# Mutating a minibinder against ATP synthase subunit delta

Target, ATP synthase subunit delta from *Mycoplasmopsis synoviae*: MYVKVNPSSYSVAIYEIAKESNKIKTFHEQFSFVKKVIEKNPQLITFLKNDEIALEKRFELIDEIFGSLEVDVKNSIKVALVRNMIFVLRKIIVDFLKITNYELGIKFAKVITAYPLSDSELEKIQKKLNEKTKKIVEISTEVDEKLLSGYKIIFSNQLYERNYNNDLQKIKKTIIKGKEDEK

Starting design, a 72-residue minibinder: SQAARMLRLQMKAMRNTAHDLMESGEGTPENLKALFEQQTFDLTPEETAEMRELYLILLVEGARHRAERARQ

Folding the sequences together gives this model.
């Protein structure tokens, strides 16, 4: 008999582990890296899904690629593999990042300038925004030649808030319930 | 240990799935049993015993949740 298991059930479990170990920011950074790796290298998912390859060899590849990451981050990938959830690993990670974006208060900023910013200028803006807000700020850039001088910074949560309003309320209830259990 | 850490994650995921079923009115004994079997088919007997302890707790929670819905 089959019961549907949503990827978010794993995402929340990973978040709870990150919270219990006080490593939410670290996990956020490392899962962002894992997401980039699997998006840029689709043959990694193909390899991990191939059950003709010994599980031990598939674990070894995970350890080789992600060996410097937190043990529980690597273990999350391994659990997805053994639970036959590797095909939705990207979704598990995306949902985890949504939870931790909300918890960390990650802001999205659009930096609009009259001219393209150099990488050095963008890095300086990135550091200043992070320091001033005490938050992680994800920056996108846009050139608007009508801007007379300087730059304009617009904070927008629209994409995340609109897509996740119902999911955020459900996840928020789970987080509050977990805190009460810690008492 | 590595295996214990992996099991802990799997237990949390099973609990979360069971709670989702309860919230949607689908936390029946049949669905919780199917979830337990689905999540433990490839585990060692020792690991399955730990998951079974959680499963029994979830059965009680499911019964309590169903009783509360019927009172409403």
């Amino acid at each position: 008999m089959y019961v549907k298991v949503n990827p978010s059930s794993y995402s929340v479990a990973i978040y709870e582990i990150a919270k219990e170990s006080n490593k939410i920011k670290t996990f956020h950074e490392q899962f962002s890296f894992v997401k980039k790796v699997i998006e840029k290298n689709p043959q990694l998912i193909t390899f991990l899904k191939n059950d003709e390859i010994a599980l031990e060899k598939r674990f070894e590849l995970i350890d080789e690629i992600f060996g410097s990451l937190e043990v529980d981050v690597k273990n999350s990938i391994k659990v997805a593999l053994v639970r036959n959830m590797i095909f939705v690993l990207r979704k598990i990670i995306v949902d985890f990042l949504k939870i931790t974006n909300y918890e960390l208060g990650i802001k999205f900023a659009k930096v609009i300038t009259a001219y393209p910013l150099s990488d050095s200028e963008l890095e300086k803006i990135q550091k200043k925004l992070n320091e001033k807000t005490k938050k992680i700020v994800e920056i996108s850039t846009e050139v608007d030649e009508k801007l007379l001088s300087g730059y304009k910074i617009i904070f927008s949560n629209q994409l995340y808030e609109r897509n996740y309003n119902n999911d955020l309320q459900k996840i928020k209830k789970t987080i509050i319930k977990g805190k009460e259990d810690e008492k | 240990s590595q295996a214990a850490r992996m099991l802990r994650l799997q237990m949390k995921a099973m609990r979360n799935t069971a709670h989702d079923l309860m919230e949607s009115g689908e936390g029946t004994p049949e669905n919780l049993k199917a979830l337990f079997e689905q999540q433990t088919f490839d585990l060692t007997p020792e690991e399955t015993a730990e998951m079974r302890e959680l499963y029994l707790i979830l059965l009680v929670e499911g019964a309590r949740h169903r009783a509360e819905r019927a009172r409403q």

The site comprised the target's N-terminal loop (Met1 to Asn6) and helical surfaces spanning Ser9 to Glu20 and Val71 to Arg83, along with Phe59. The binder met it with its first two helices and the loop after the second. Every structure and binding effect described here was computed, not measured.

Each step mutated the working design, the best one so far. Residues are the binder's unless assigned to the target.

## Step 1: isoleucine in place of Ala13

Isoleucine at position 13 likely left complex formation about unaffected. Both side chains, on the first helix, rested against target Tyr10, so the added bulk found no new partner. Alanine stayed.

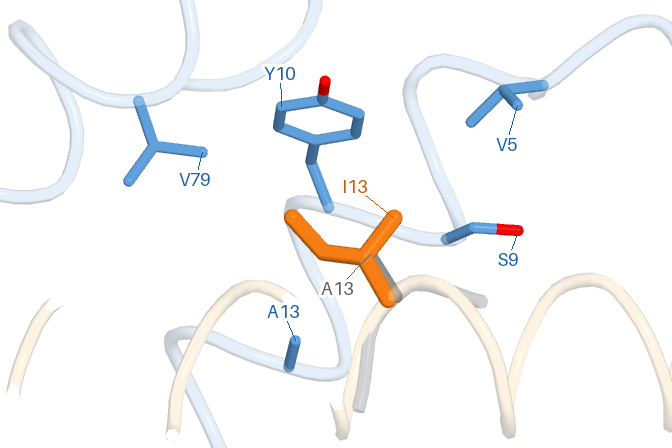
Isoleucine (orange) in place of Ala13 (gray), with target residues (blue) including Tyr10 and Val79. Throughout, dashed lines are the polar contacts of just the one model drawn; the text goes by what most predictions agree on, which may be fewer bonds.

## Step 2: glutamate in place of Arg5

With glutamate at position 5, predicted binding was far weaker than the working design's. Arg5, early in the first helix, had formed a salt bridge with target Asp72. The variant could not be placed reliably, plausibly because two negative charges would now face each other.

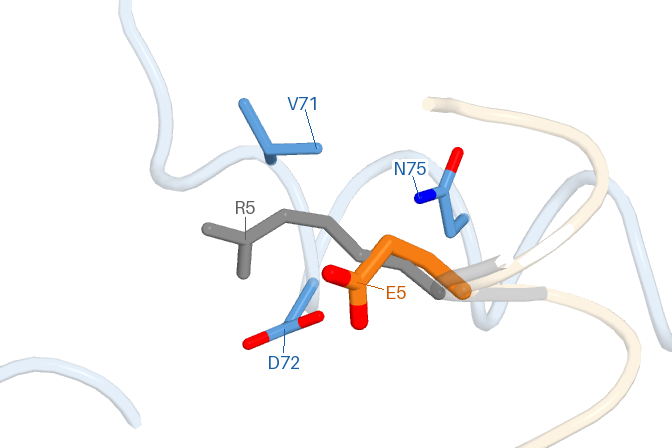
Glutamate in place of Arg5, with target Val71, Asp72 and Asn75.

## Step 3: tyrosine in place of Arg8

The Tyr8 variant behaved as a poorer binder in the model. Arg8, one helical turn further on, had paired with target Glu20. No trustworthy complex emerged, suggesting that a neutral ring could not substitute for that charge.

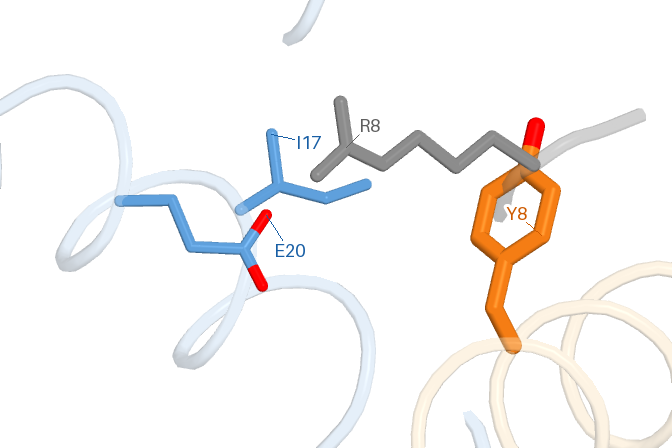
Tyrosine in place of Arg8, overlaid on the earlier design's pose, with target Ile17 and Glu20.

## Step 4: methionine in place of Leu21

Methionine at position 21 likely disfavored complex formation. Leu21, late in the first helix, had lain against target Val3, whereas the variant's position was uncertain. Both residues are hydrophobic, so leucine's branched shape may have mattered.

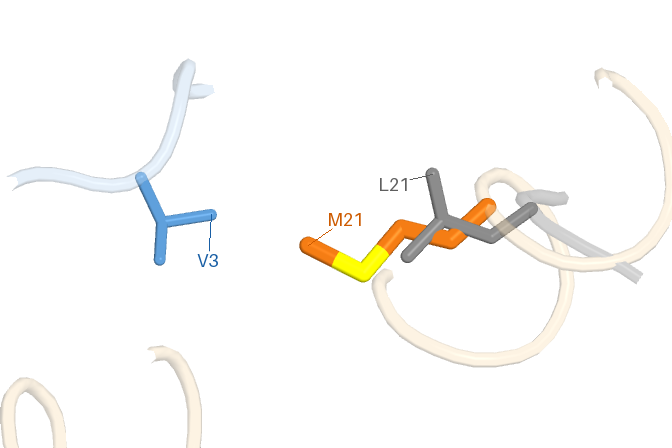
Methionine in place of Leu21, with target Val3.

## Step 5: lysine in place of Leu43

With lysine at position 43, computed binding was essentially unchanged. Leu43, in the loop after the second helix, had no lasting target contact. Lysine brought a positive charge near target Arg83, and Gln10 lost its hydrogen bond to that arginine and its contact with target Val79. These changes did not explain the even outcome, and leucine stayed.

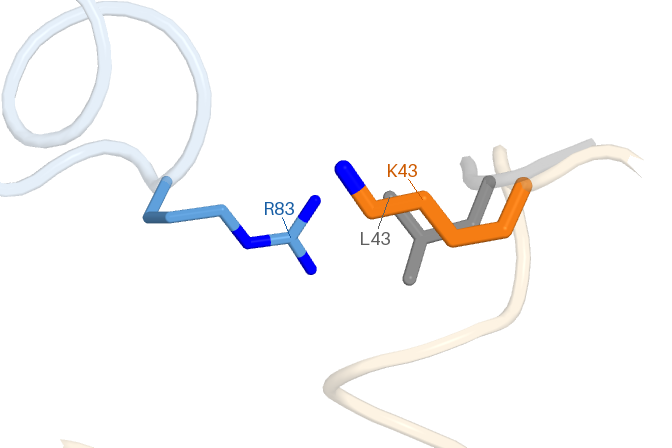
Lysine in place of Leu43, with target Arg83.

## Step 6: histidine in place of Leu43

The His43 variant was modelled as a weaker binder, with no dependable placement. Since leucine had not steadily touched the target and lysine was tolerated, the contacts offered no explanation.

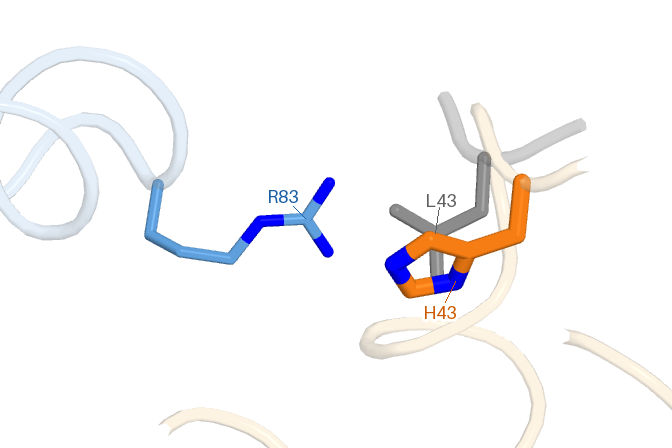
Histidine in place of Leu43, with target Arg83.

## Step 7: tyrosines in place of Ala34 and Asp42

The two tyrosines together likely hindered complex formation. Ala34, on the second helix, had touched target Met1, and loop residue Asp42 had formed a salt bridge with target Arg83. The variant's arrangement was unresolved. Crowding or the lost charge could have been responsible, but neither mutation was tried alone.

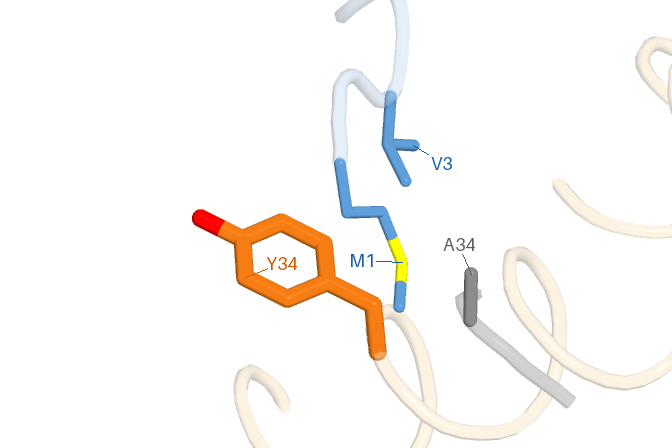
Tyrosine in place of Ala34, with target Met1 and Val3.

## Step 8: lysine in place of Arg15

With lysine at position 15, predicted binding fell sharply. Arg15, midway along the first helix, had formed a salt bridge with target Glu16, and the variant found no convincing pose. Lysine kept the charge, so arginine's longer reach and forked hydrogen-bonding tip may have been what counted.

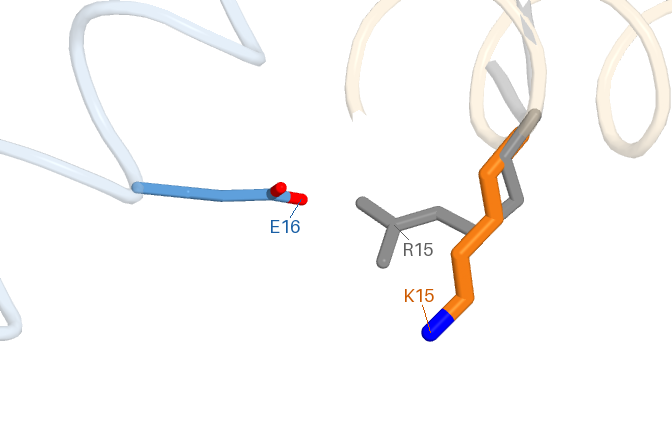
Lysine in place of Arg15, with target Glu16.

## Step 9: glutamate in place of Leu9

The Glu9 variant behaved as a far poorer binder in the model. Leu9, on the first helix, had nestled among target Ala13, Ile14, Ile17, Ser76 and Val79. No reliable complex formed, consistent with the cost of stripping water from a carboxylate in a mostly hydrophobic pocket.

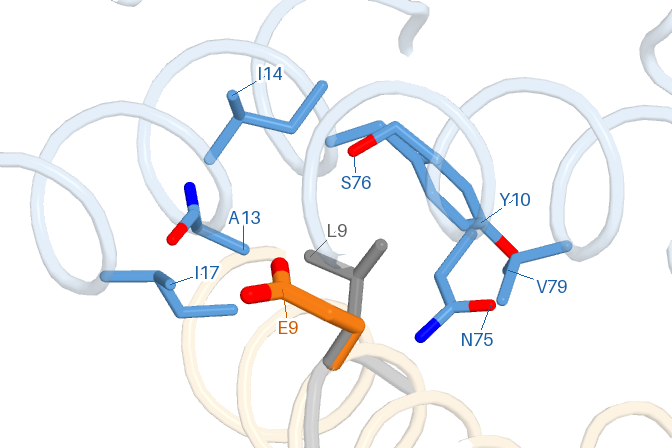
Glutamate in place of Leu9, overlaid on the earlier design's pose, with target residues including Ile14, Ile17 and Val79.

## Step 10: phenylalanine in place of Leu9, leucine in place of Phe41

Phe9 and Leu41 together likely disfavored complex formation. Leu9 had occupied the pocket, while loop residue Phe41 had only grazed target Arg83. The variant's placement was doubtful. A rigid ring may have fitted the pocket poorly, although the two effects could not be separated.

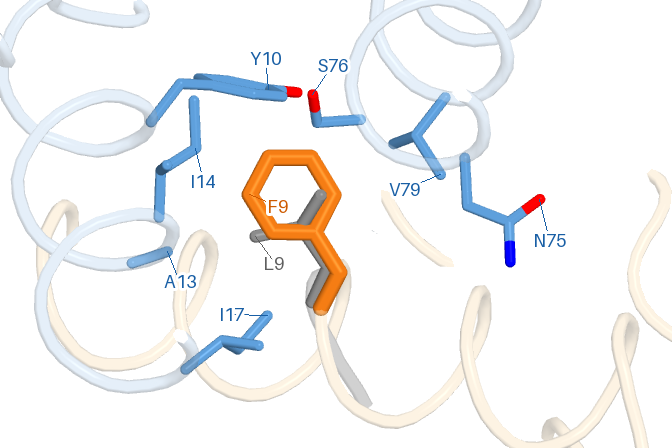
Phenylalanine in place of Leu9, with target residues including Ile14, Ile17 and Val79.

## Step 11: lysine in place of Ser24, phenylalanine in place of Gln39

With Lys24 and Phe39, predicted binding improved. Ser24, at the end of the first helix, had no regular partner, whereas lysine formed a salt bridge with target Glu180. On the second helix, phenylalanine traded glutamine's hydrogen bond to target Tyr10 for packing against target Tyr10 and Arg83, keeping the backbone hydrogen bond to that arginine. Either the charge pair or the ring could have helped, and both entered the working design.

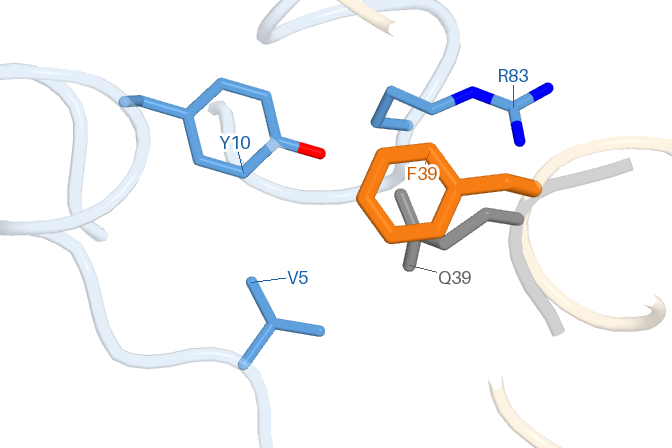
Phenylalanine in place of Gln39, with target Val5, Tyr10 and Arg83.

## Step 12: valine in place of Arg15

The Val15 variant was modelled as a weaker binder than the new working design. The salt bridge to target Glu16 vanished, and the short, neutral valine made no lasting contact. As with lysine, the result suggested a need for arginine's reach and geometry.

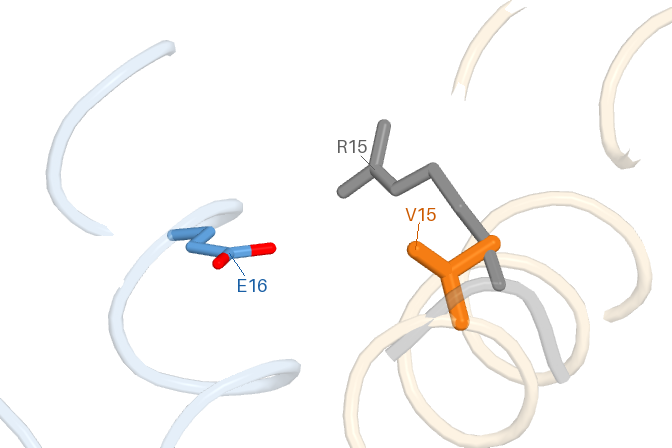
Valine in place of Arg15, with target Glu16.

## Step 13: glutamate in place of Gln38

Glutamate at position 38 likely hindered complex formation. Gln38, on the second helix, had leaned on target Tyr2 and Val3 and hydrogen-bonded to that valine's backbone. Glutamate kept only the backbone bond to target Arg83, perhaps because its carboxylate could not donate a hydrogen bond as the amide could. Leu35 also left target Val3, while Glu30 reached target Met1.

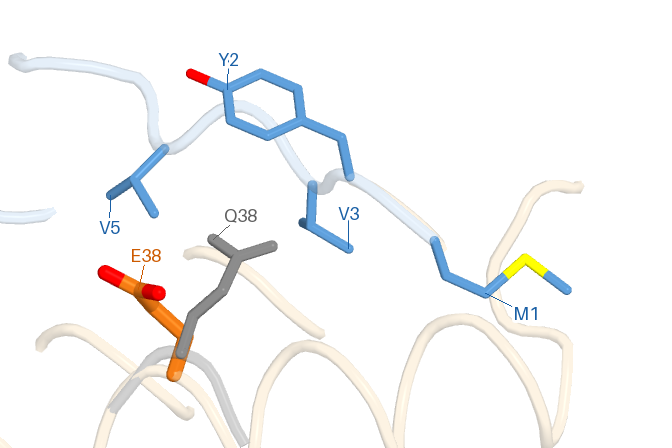
Glutamate in place of Gln38, with target Met1, Tyr2, Val3 and Val5.

## Step 14: arginine in place of Gln10

With arginine at position 10, computed binding weakened. Gln10, on the first helix, had touched target Val79 and Arg83 and hydrogen-bonded to the latter. The new arginine instead put a like charge beside target Arg83, which also lost its salt bridge with Asp42 and its hydrogen bond with Phe39's backbone. Leu35 parted from target Val3 too, so repulsion may have unsettled the wider interface.

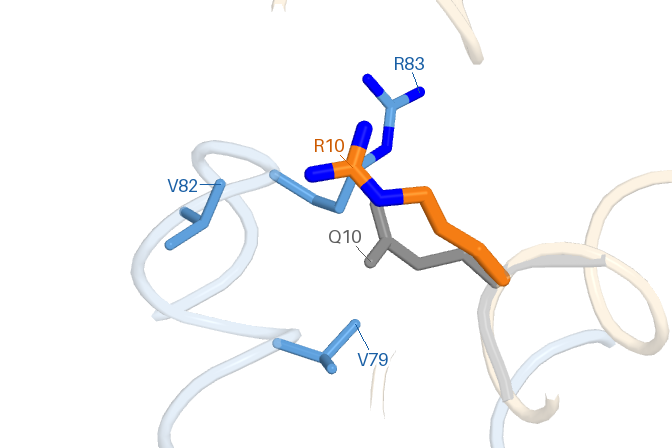
Arginine in place of Gln10, with target Val79, Val82 and Arg83.

## Step 15: isoleucine in place of Ala13

The Ile13 variant, now built alongside Lys24 and Phe39, behaved as an improved binder in the model and became the working design. Like alanine, isoleucine rested on target Tyr10. Meanwhile Phe39 stopped packing against that tyrosine, and Gln10 against target Arg83. The contacts did not explain the gain, but the contrast with step 1 suggested that isoleucine's value depended on the surrounding sequence.

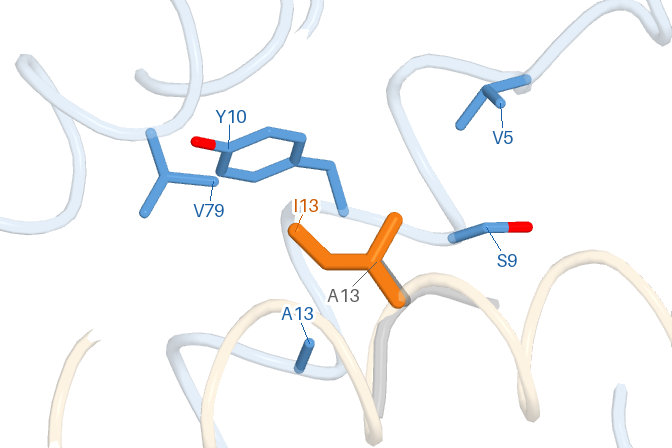
Isoleucine in place of Ala13, with target residues including Val5, Tyr10 and Val79.

## Step 16: tyrosine in place of Met6, leucine in place of Phe41

Tyr6 and Leu41 together likely disfavored complex formation. Met6, on the first helix, had fitted against target Phe59, Asn75, Lys78 and Val79, but tyrosine reached only the asparagine and valine. Leu41 lost phenylalanine's faint contact with target Arg83. Gln2 lost its hydrogen bond to target Asn75 and touched target Val71, while Leu9 moved from target Ile14 toward target Asn75. Methionine's flexibility may have suited this surface better, though neither mutation was isolated.

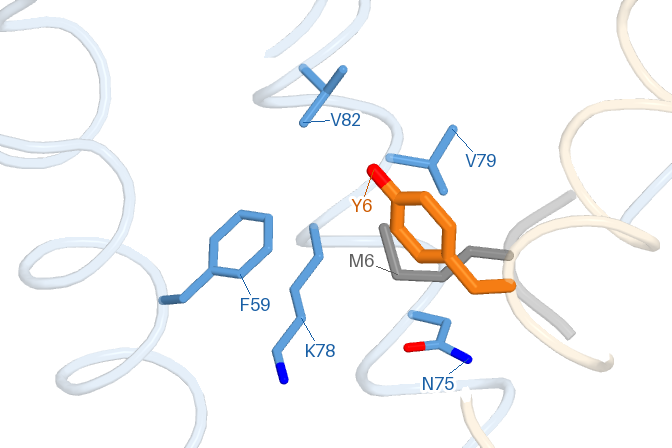
Tyrosine in place of Met6, with target residues including Phe59, Asn75, Lys78 and Val79.

## Step 17: glycine in place of Val60

With glycine at position 60, predicted binding improved greatly, and the mutation was kept. Neither residue, on the third helix, steadily touched the target, so the contacts gave no reason. Glycine usually destabilizes helices, but removing the side chain might have let the binder's helices settle differently.

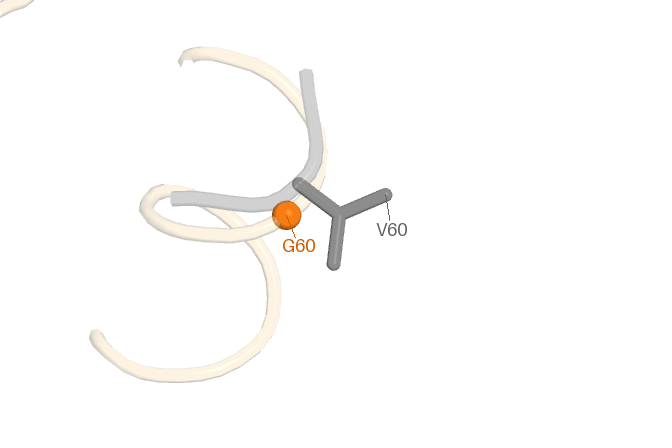
Glycine in place of Val60, with no target residue near enough to draw.

## The final design

The best design overall: SQAARMLRLQMKIMRNTAHDLMEKGEGTPENLKALFEQFTFDLTPEETAEMRELYLILLGEGARHRAERARQ

It carried Ile13, Lys24, Phe39 and Gly60, and was predicted to bind far better than the start, with a confidently modelled interface. Phe39 now lay against target Val5 and Arg83, and Asp20 hydrogen-bonded to target Asn6. Lys24's salt bridge was no longer evident.

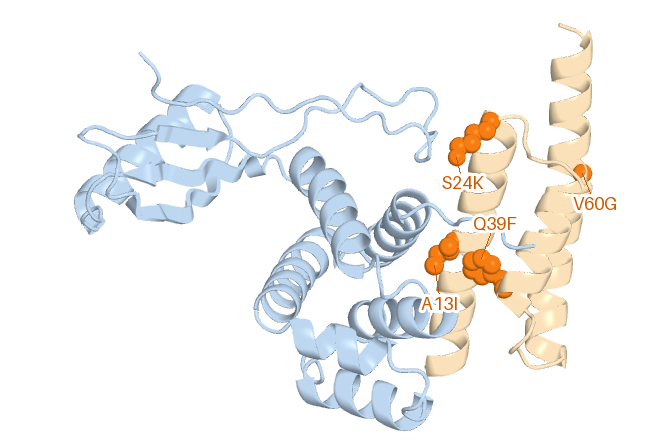
The final complex, with the target pale blue, the binder pale orange and the mutated side chains as orange spheres.

## What this target wants from a binder

The predictions favored a first helix with a hydrophobic center: Leu9 in the pocket and Met6 against target Phe59 and Val79, with Leu21 further along on target Val3. Beside these, they favored arginines at positions 5, 8 and 15, facing target Asp72, Glu20 and Glu16. Lys12 also bridged both glutamates, though it was never varied.

Neutral amides were preferred at Gln10, beside target Arg83, and at Gln38, against the target's N-terminal backbone. Asp42 supplied a countercharge for that arginine. Lys24 and Phe39 were favored as a pair, Ile13 only once they were present, and Gly60 for reasons the contacts did not reveal.

The predictions argued against acids at positions 5, 9 and 38, arginine at 10 and histidine at 43. Rings at 6, 9 and 34 were also disfavored, though only tested with second mutations. Even conservative swaps, lysine at 15 and methionine at 21, lowered predicted binding.